User: The target is the antirestriction protein from Marfavirus.

Target sequence: MTEEQLAELGYLGYLISHTEDGRVLIEGSSNGIDWLIEEDFGIWWVYEYTSSDTFISVDAFGVFEQAHECARNLR

Starting nanobody, numbered sequentially along the chain: QLQLVESGGGLVQAGGSLRLSCTASGSTIVMGWFRQGPGKEREFVAVINTNTGNTYYVDSVKGRFTISRDNAKNTLYLQMNSLKSEDTAVYYCAAKTATLPTYWYWGKGTRVTVSS

Computed backbone of the complex, before any changes:
Amino acid sequence: MTEEQLAELGYLGYLISHTEDGRVLIEGSSNGIDWLIEEDFGIWWVYEYTSSDTFISVDAFGVFEQAHECARNLR
Amino acid sequence: QLQLVESGGGLVQAGGSLRLSCTASGSTIVMGWFRQGPGKEREFVAVINTNTGNTYYVDSVKGRFTISRDNAKNTLYLQMNSLKSEDTAVYYCAAKTATLPTYWYWGKGTRVTVSS
Repeated sequence: MTEEQLAELGYLGYLISHTEDGRVLIEGSSNGIDWLIEEDFGIWWVYEYTSSDTFISVDAFGVFEQAHECARNLR
Repeated sequence: QLQLVESGGGLVQAGGSLRLSCTASGSTIVMGWFRQGPGKEREFVAVINTNTGNTYYVDSVKGRFTISRDNAKNTLYLQMNSLKSEDTAVYYCAAKTATLPTYWYWGKGTRVTVSS
């Protein structure tokens, strides 16, 4: 993912961070649900928070836009 | 600390089948299989969402490999059919738990060799 793409996500109000090994983490909220998108091994992983530091796995996608659409539709 | 133990690797002729197993010592949110071929980086093969049962596969194994899980035995399986020489690798069981930070716990790996 490019710096320009990350800047666009920041404009949407998402929190952008990186793990120590450089993996991208994107956090946001949709319909009152806090979510996390993580890139790892070329796969985009979607998680839903159940507390401040616990979560469940929702789904995995080969492209970011599918993961983002999945996260935006959590209810 | 989560422990993962793989088994089922071996030597198999091209076109053949093999079933890998992995037993987890505790609760997981995602389990999956990764592999590392000779001189290559470790790559994703397949995952299963422990909560929903949803699966995701790398394109190169779709239609040939099936990931499944037996909840009662806390055991993950990878059924590998129509094996190709390109599938030769050490196969690693991997899992994530429901804690931050997210990271993969890894098994020691089981070797699969596909001969022509």

Advisor: Every structure and binding outcome here is a prediction from a modelled interface, not a measurement.

User: Binder I29 packs against target Y47 and F55. How does I29V rank against the starting design?

Advisor: They look equivalent in predicted binding, so I29 stays. The valine touches target S57 instead, and binder A98 gains a backbone hydrogen bond to target F55, perhaps offsetting the lost packing.

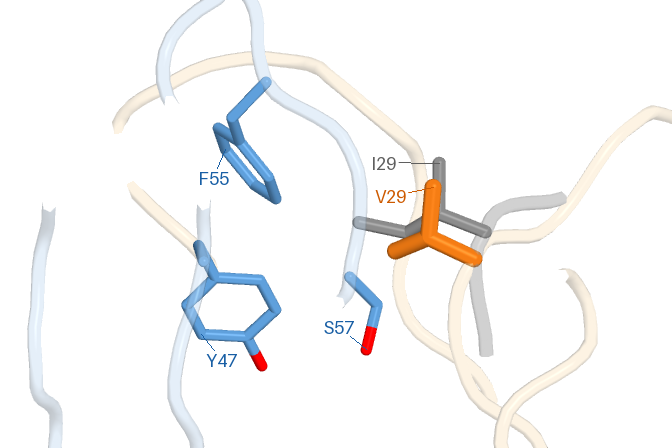
I29V beside target Y47, F55 and S57, with the old side chain gray, the new one orange and target residues blue. Dashes in these pictures mark polar contacts in a single prediction; the text follows the consensus of the predictions, so the two can differ.

User: Binder A98 only grazes target D53 and F55. Does A98V favour or disfavour complex formation?

Advisor: Neither, by prediction, so A98 stays. The valine's backbone hydrogen-bonds to that of target F55, while nearby packing is both gained and lost, which may even out.

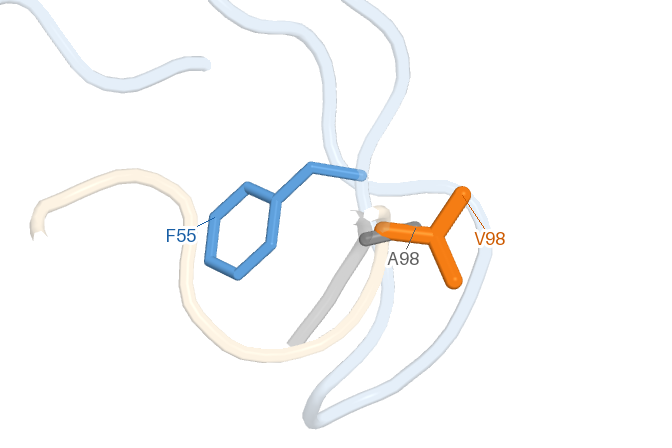
A98V beside target F55.

User: Binder T99 brushes target F55, and binder P101 has no steady contact. Is binding gained or reduced with T99L/P101V?

Advisor: Predicted binding gains greatly, making this mutant the running best. L99 rests against target T54, and V101 against target Y47 and F55, while binder A98 gains the backbone bond to F55. Covering the aromatic patch probably helps, though neither substitution can be credited alone.

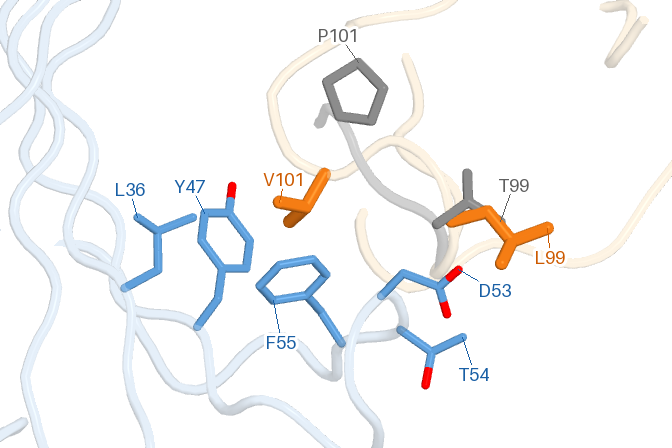
T99L/P101V near target Y47, T54 and F55, with the old binder laid onto the new pose.

User: Binder Y56 lies against target I43, A60 and F61 and hydrogen-bonds to the G62 backbone. Which binds more strongly, Y56M or the running best?

Advisor: The running best, by a wide predicted margin. The mutant cannot be placed reliably on the target, suggesting that flexible methionine is a poor replacement for a flat ring.

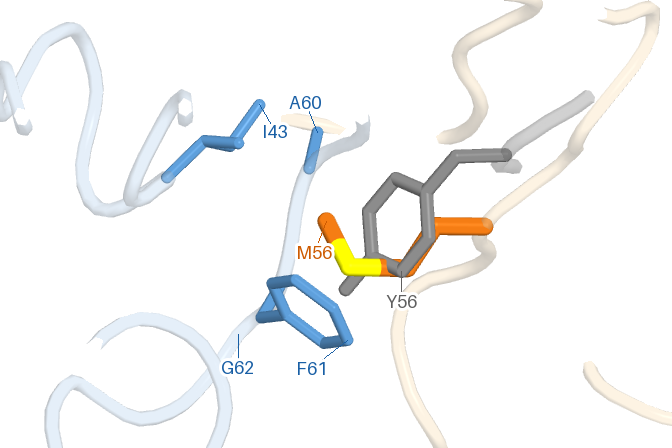
Y56M beside target I43, A60, F61 and G62.

User: Binder K96 forms a salt bridge with target E38 and a hydrogen bond with Y47; binder T102 touches target L25 and E38. Does K96H/T102M favour or disfavour the complex?

Advisor: It is strongly disfavoured in the prediction, with no dependable pose. Histidine, shorter and mostly neutral, probably cannot keep the salt bridge, although the methionine may also contribute.

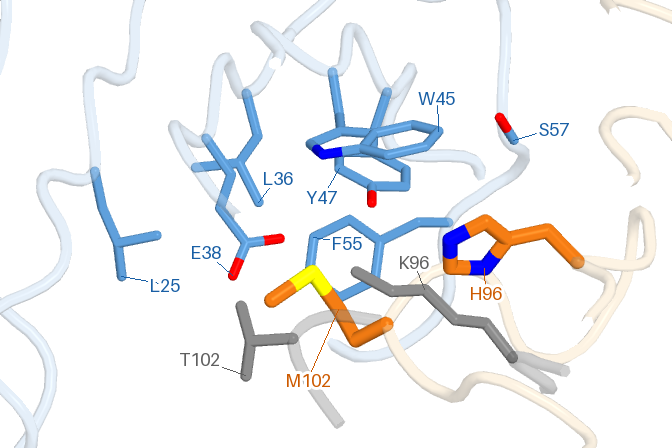
K96H/T102M near target L25, E38 and Y47.

User: Binder V47 contacts target W45. Is binding gained or reduced with V47W?

Advisor: Predicted binding is essentially unchanged, so V47 stays. Tryptophan keeps target W45 and reaches D59 and A60, so there seems to be room for bulk but little reward.

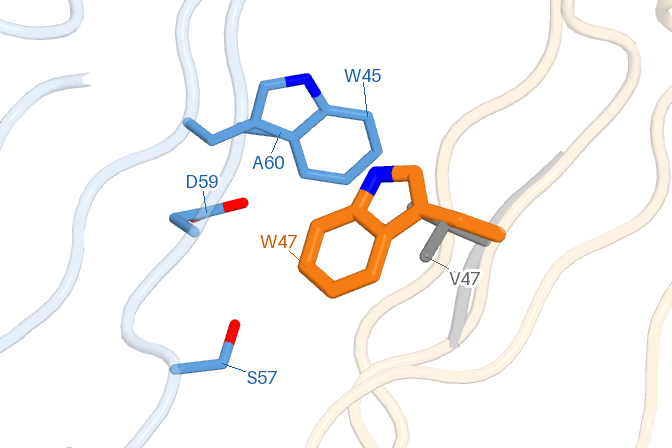
V47W beside target W45, D59 and A60.

User: Binder V101 sits against target Y47 and F55. How does V101Y rank against the running best?

Advisor: The running best is predicted to bind far more strongly. Tyrosine keeps target F55 but trades Y47 for L36, and binder L99 loses target T54. The ring may be too large to sit where valine does.

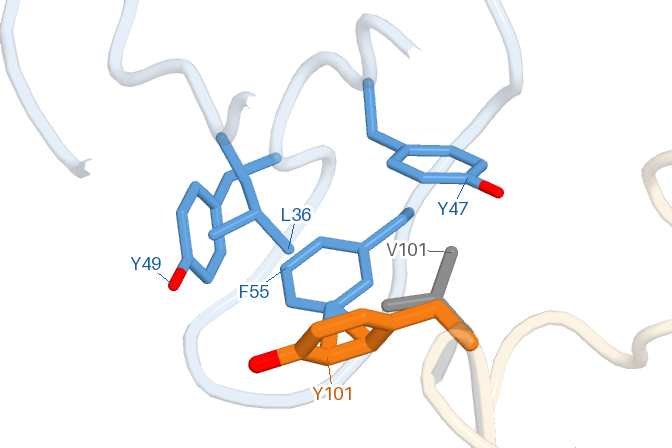
V101Y beside target L36, Y47 and F55.

User: Binder V30 scarcely reaches target Y47 and S57. Is complex formation favoured or disfavoured by V30N?

Advisor: Favoured in the prediction, and V30N joins the running best. Asparagine hydrogen-bonds to target S57, likely giving that small polar residue a partner that valine's side chain cannot be.

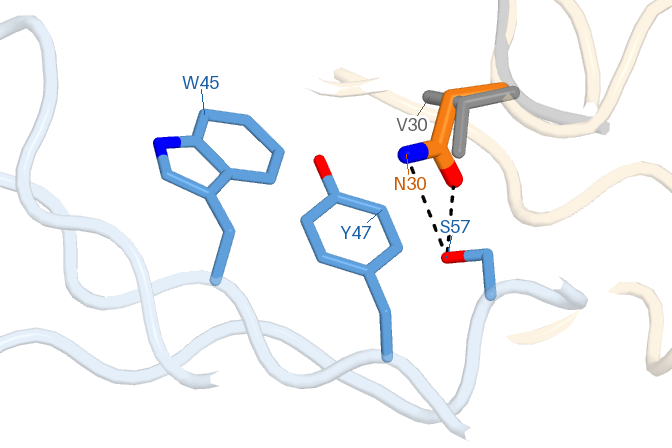
V30N beside target W45, Y47 and S57.

User: Binder I29 now touches target Y47 and S57, while binder K96 bonds to target E38 and Y47. Is binding gained or reduced with I29M/K96L?

Advisor: Predicted binding is sharply reduced, and no convincing pose emerges. Leucine can make neither of lysine's polar bonds, a plausible cause, though I29M is not tested separately.

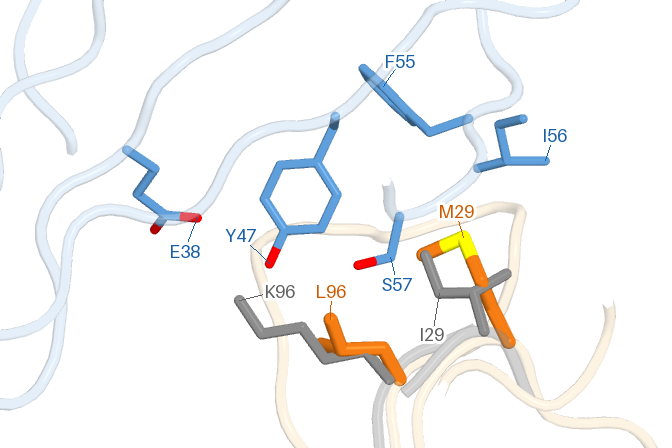
I29M/K96L near target E38, Y47 and S57.

User: With binder V101 on target Y47 and F55, which binds more strongly, V101K or the running best?

Advisor: The running best is far ahead in predicted strength. Lysine touches target L36 and F55 and hydrogen-bonds to Y49, but leaves Y47, and binder L99 again loses target T54. As with tyrosine, a longer side chain seems to disturb the loop's fit.

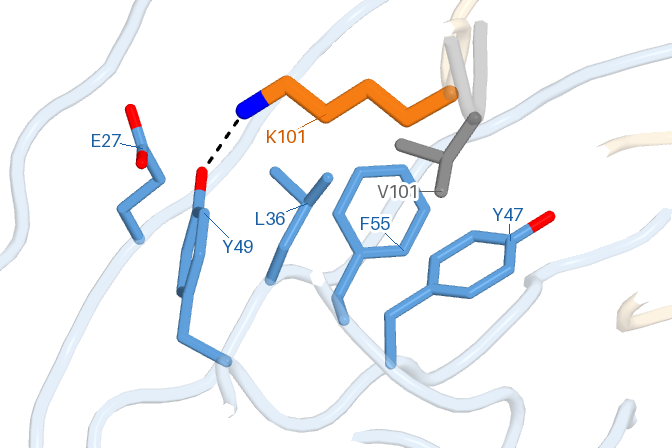
V101K beside target L36, Y47, Y49 and F55.

User: Binder Y56 contacts target I43, A60 and F61 and bonds to G62. Does Y56F favour or disfavour the complex?

Advisor: Neither, as modelled, so Y56 stays. Phenylalanine loses the hydrogen bond but keeps the packing, with some contacts shifting elsewhere. Set beside Y56M, this suggests that the ring matters more than the hydroxyl.

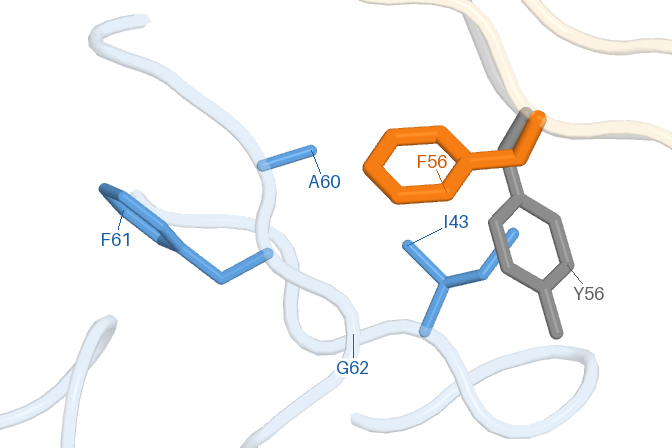
Y56F near target I43, A60, F61 and G62, with the old binder laid onto the new pose.

User: Binder N30 hydrogen-bonds to target S57, and binder A98 pairs backbones with target F55. Is binding gained or reduced with N30H/A98L?

Advisor: Expected binding falls steeply, and the pose is uncertain. The larger side chains may crowd this target strand, but their effects cannot be separated.

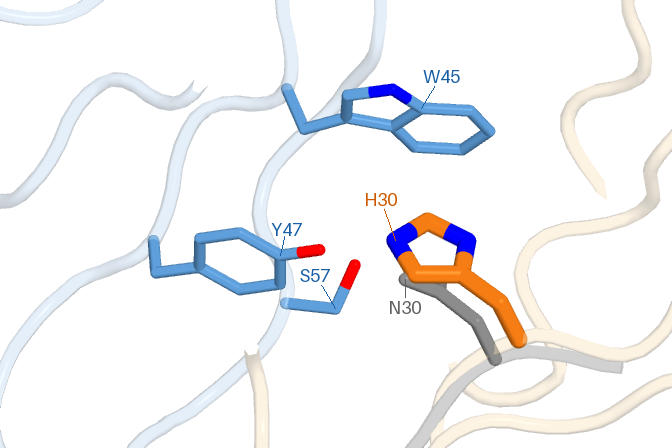
N30H beside target W45, Y47 and S57.

User: Binder I29 meets target Y47 and S57, and binder V101 meets target Y47 and F55. How does I29F/V101L rank?

Advisor: The running best is predicted to bind much more strongly. The mutant has no trustworthy pose; enlarging both residues around target Y47 may overfill the space.

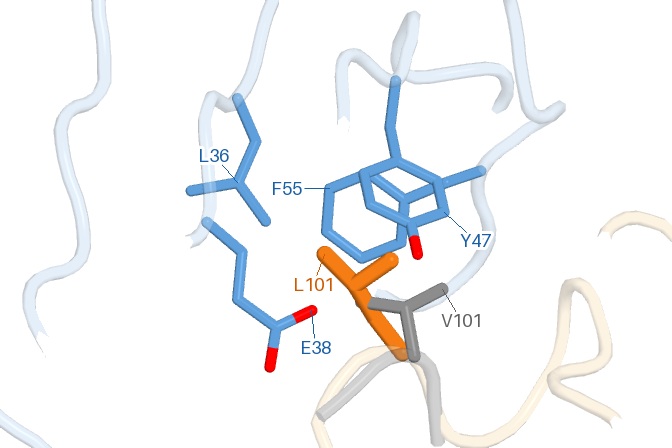
V101L beside target L36, E38, Y47 and F55.

User: Binder V47 touches target W45; binder T102 now touches target T19 and L25, with a backbone hydrogen bond to R23. Does V47A/T102N favour or disfavour the complex?

Advisor: The prediction heavily disfavours it. Alanine still reaches target W45, but asparagine only skims target R23, L25, L36 and E38. Losing threonine's contacts may be costly, though V47A could share the blame.

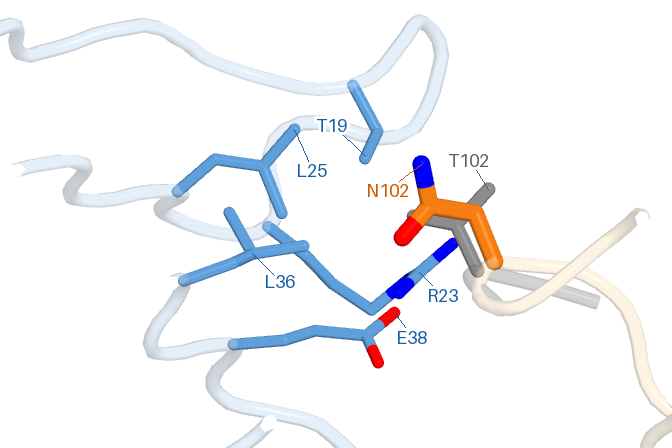
T102N near target T19, R23 and L25.

User: Binder K96 bonds to target E38 and Y47. Is binding gained or reduced with K96I alone?

Advisor: Greatly reduced, by prediction. Isoleucine loses both bonds and hardly reaches target Y47. This isolates the position and points to lysine's charge and reach as important.

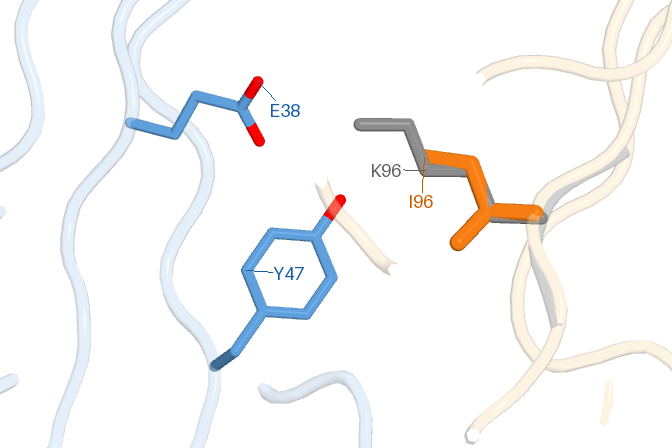
K96I beside target E38 and Y47.

User: Binder Y56 engages target I43, A60, F61 and G62, and binder V101 covers target Y47 and F55. Which binds more strongly, Y56I/V101L or the running best?

Advisor: The running best, by a large computed margin, and the mutant's placement is unresolved. Ring loss would fit the Y56M result, but V101L also appears in another much weaker prediction, so either could be responsible.

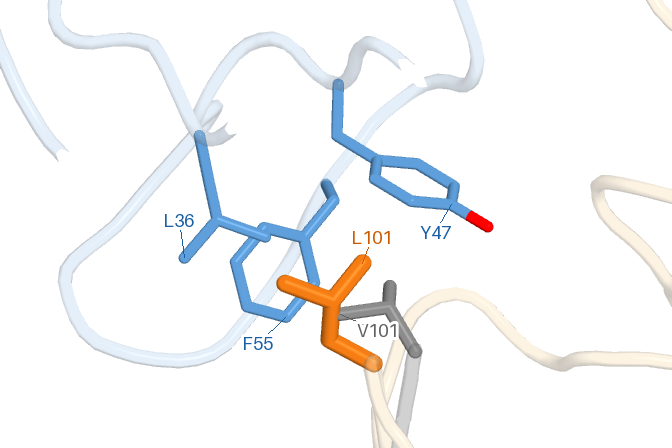
V101L beside target L36, Y47 and F55.

User: Binder A98 shares a backbone hydrogen bond with target F55. Is complex formation favoured or disfavoured by A98T?

Advisor: Strongly disfavoured, as modelled. That bond survives and binder N30 gains one to target Y47, so the contacts do not explain it. Similarly sized valine is tolerated in the starting design, hinting at polarity or the changed surroundings.

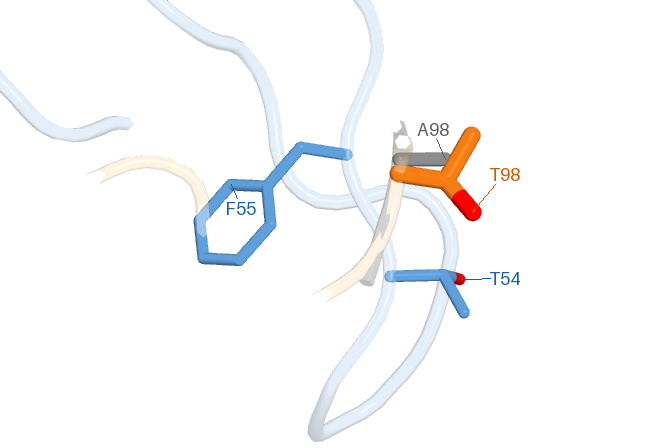
A98T beside target T54 and F55.

User: Binder N49 touches target S57 and hydrogen-bonds to its side chain and backbone. Is binding gained or reduced with N49F?

Advisor: Predicted binding gains greatly, and this becomes the running best. Phenylalanine gives up those bonds but spreads across target W45, S57, V58, D59 and A60. Binder I29 and N30 add packing on target I56 and S57, respectively. Burying this broad strand surface probably outweighs the lost bonds.

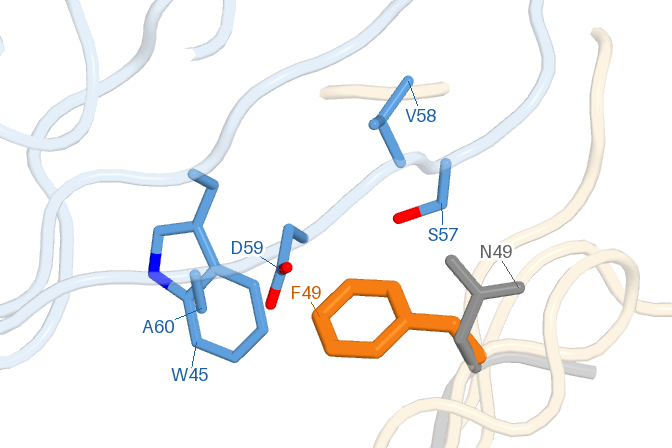
N49F beside target W45, S57, V58, D59 and A60.

User: Binder Y56 contacts target I43, A60, F61 and G62, and binder K96 bonds to target E38 and Y47. How does Y56G/K96G rank?

Advisor: Far below the running best in predicted binding, with no reliable pose. Glycines remove both the ring and the charge and may loosen the backbone, all plausible costs.

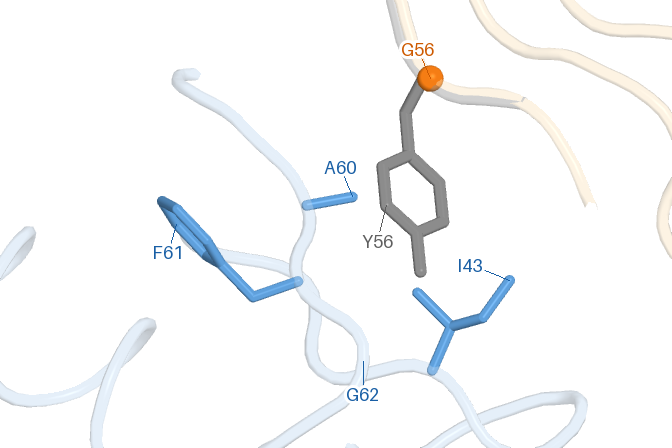
Y56G near target I43, A60, F61 and G62, with the mutant laid onto the earlier design's pose.

User: Which design is best overall?

Advisor: V30N/N49F/T99L/P101V, which is predicted to bind far more strongly than the start.

Its sequence: QLQLVESGGGLVQAGGSLRLSCTASGSTINMGWFRQGPGKEREFVAVIFTNTGNTYYVDSVKGRFTISRDNAKNTLYLQMNSLKSEDTAVYYCAAKTALLVTYWYWGKGTRVTVSS

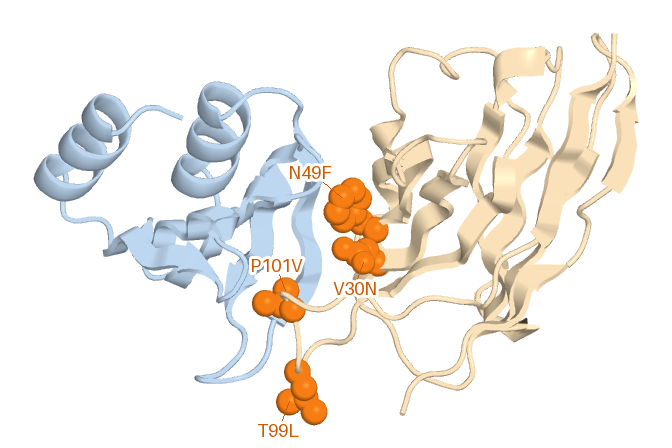
The final complex, with the target pale blue, the binder pale orange and side chains that differ from the start as orange spheres.

User: What does this target want from a binder?

Advisor: The predictions favour hydrophobic cover of the target's strands, with a few well-placed polar bonds. On the binder, that means phenylalanine at 49 over target W45 and S57 to A60, an aromatic ring at 56 against target I43 and F61, lysine at 96 for target E38 and Y47, and asparagine at 30 for target S57. They also favour compact valine at 101 on target Y47 and F55, together with leucine at 99 on target T54.

They argue against removing the binder's charge at 96 or ring at 56, and against long or bulky residues at 101 or threonine at 98. Binder T102 seems worth keeping, though that evidence comes only from paired substitutions. Extra contact alone is not enough: tryptophan at binder position 47 touches more of the target with no predicted gain.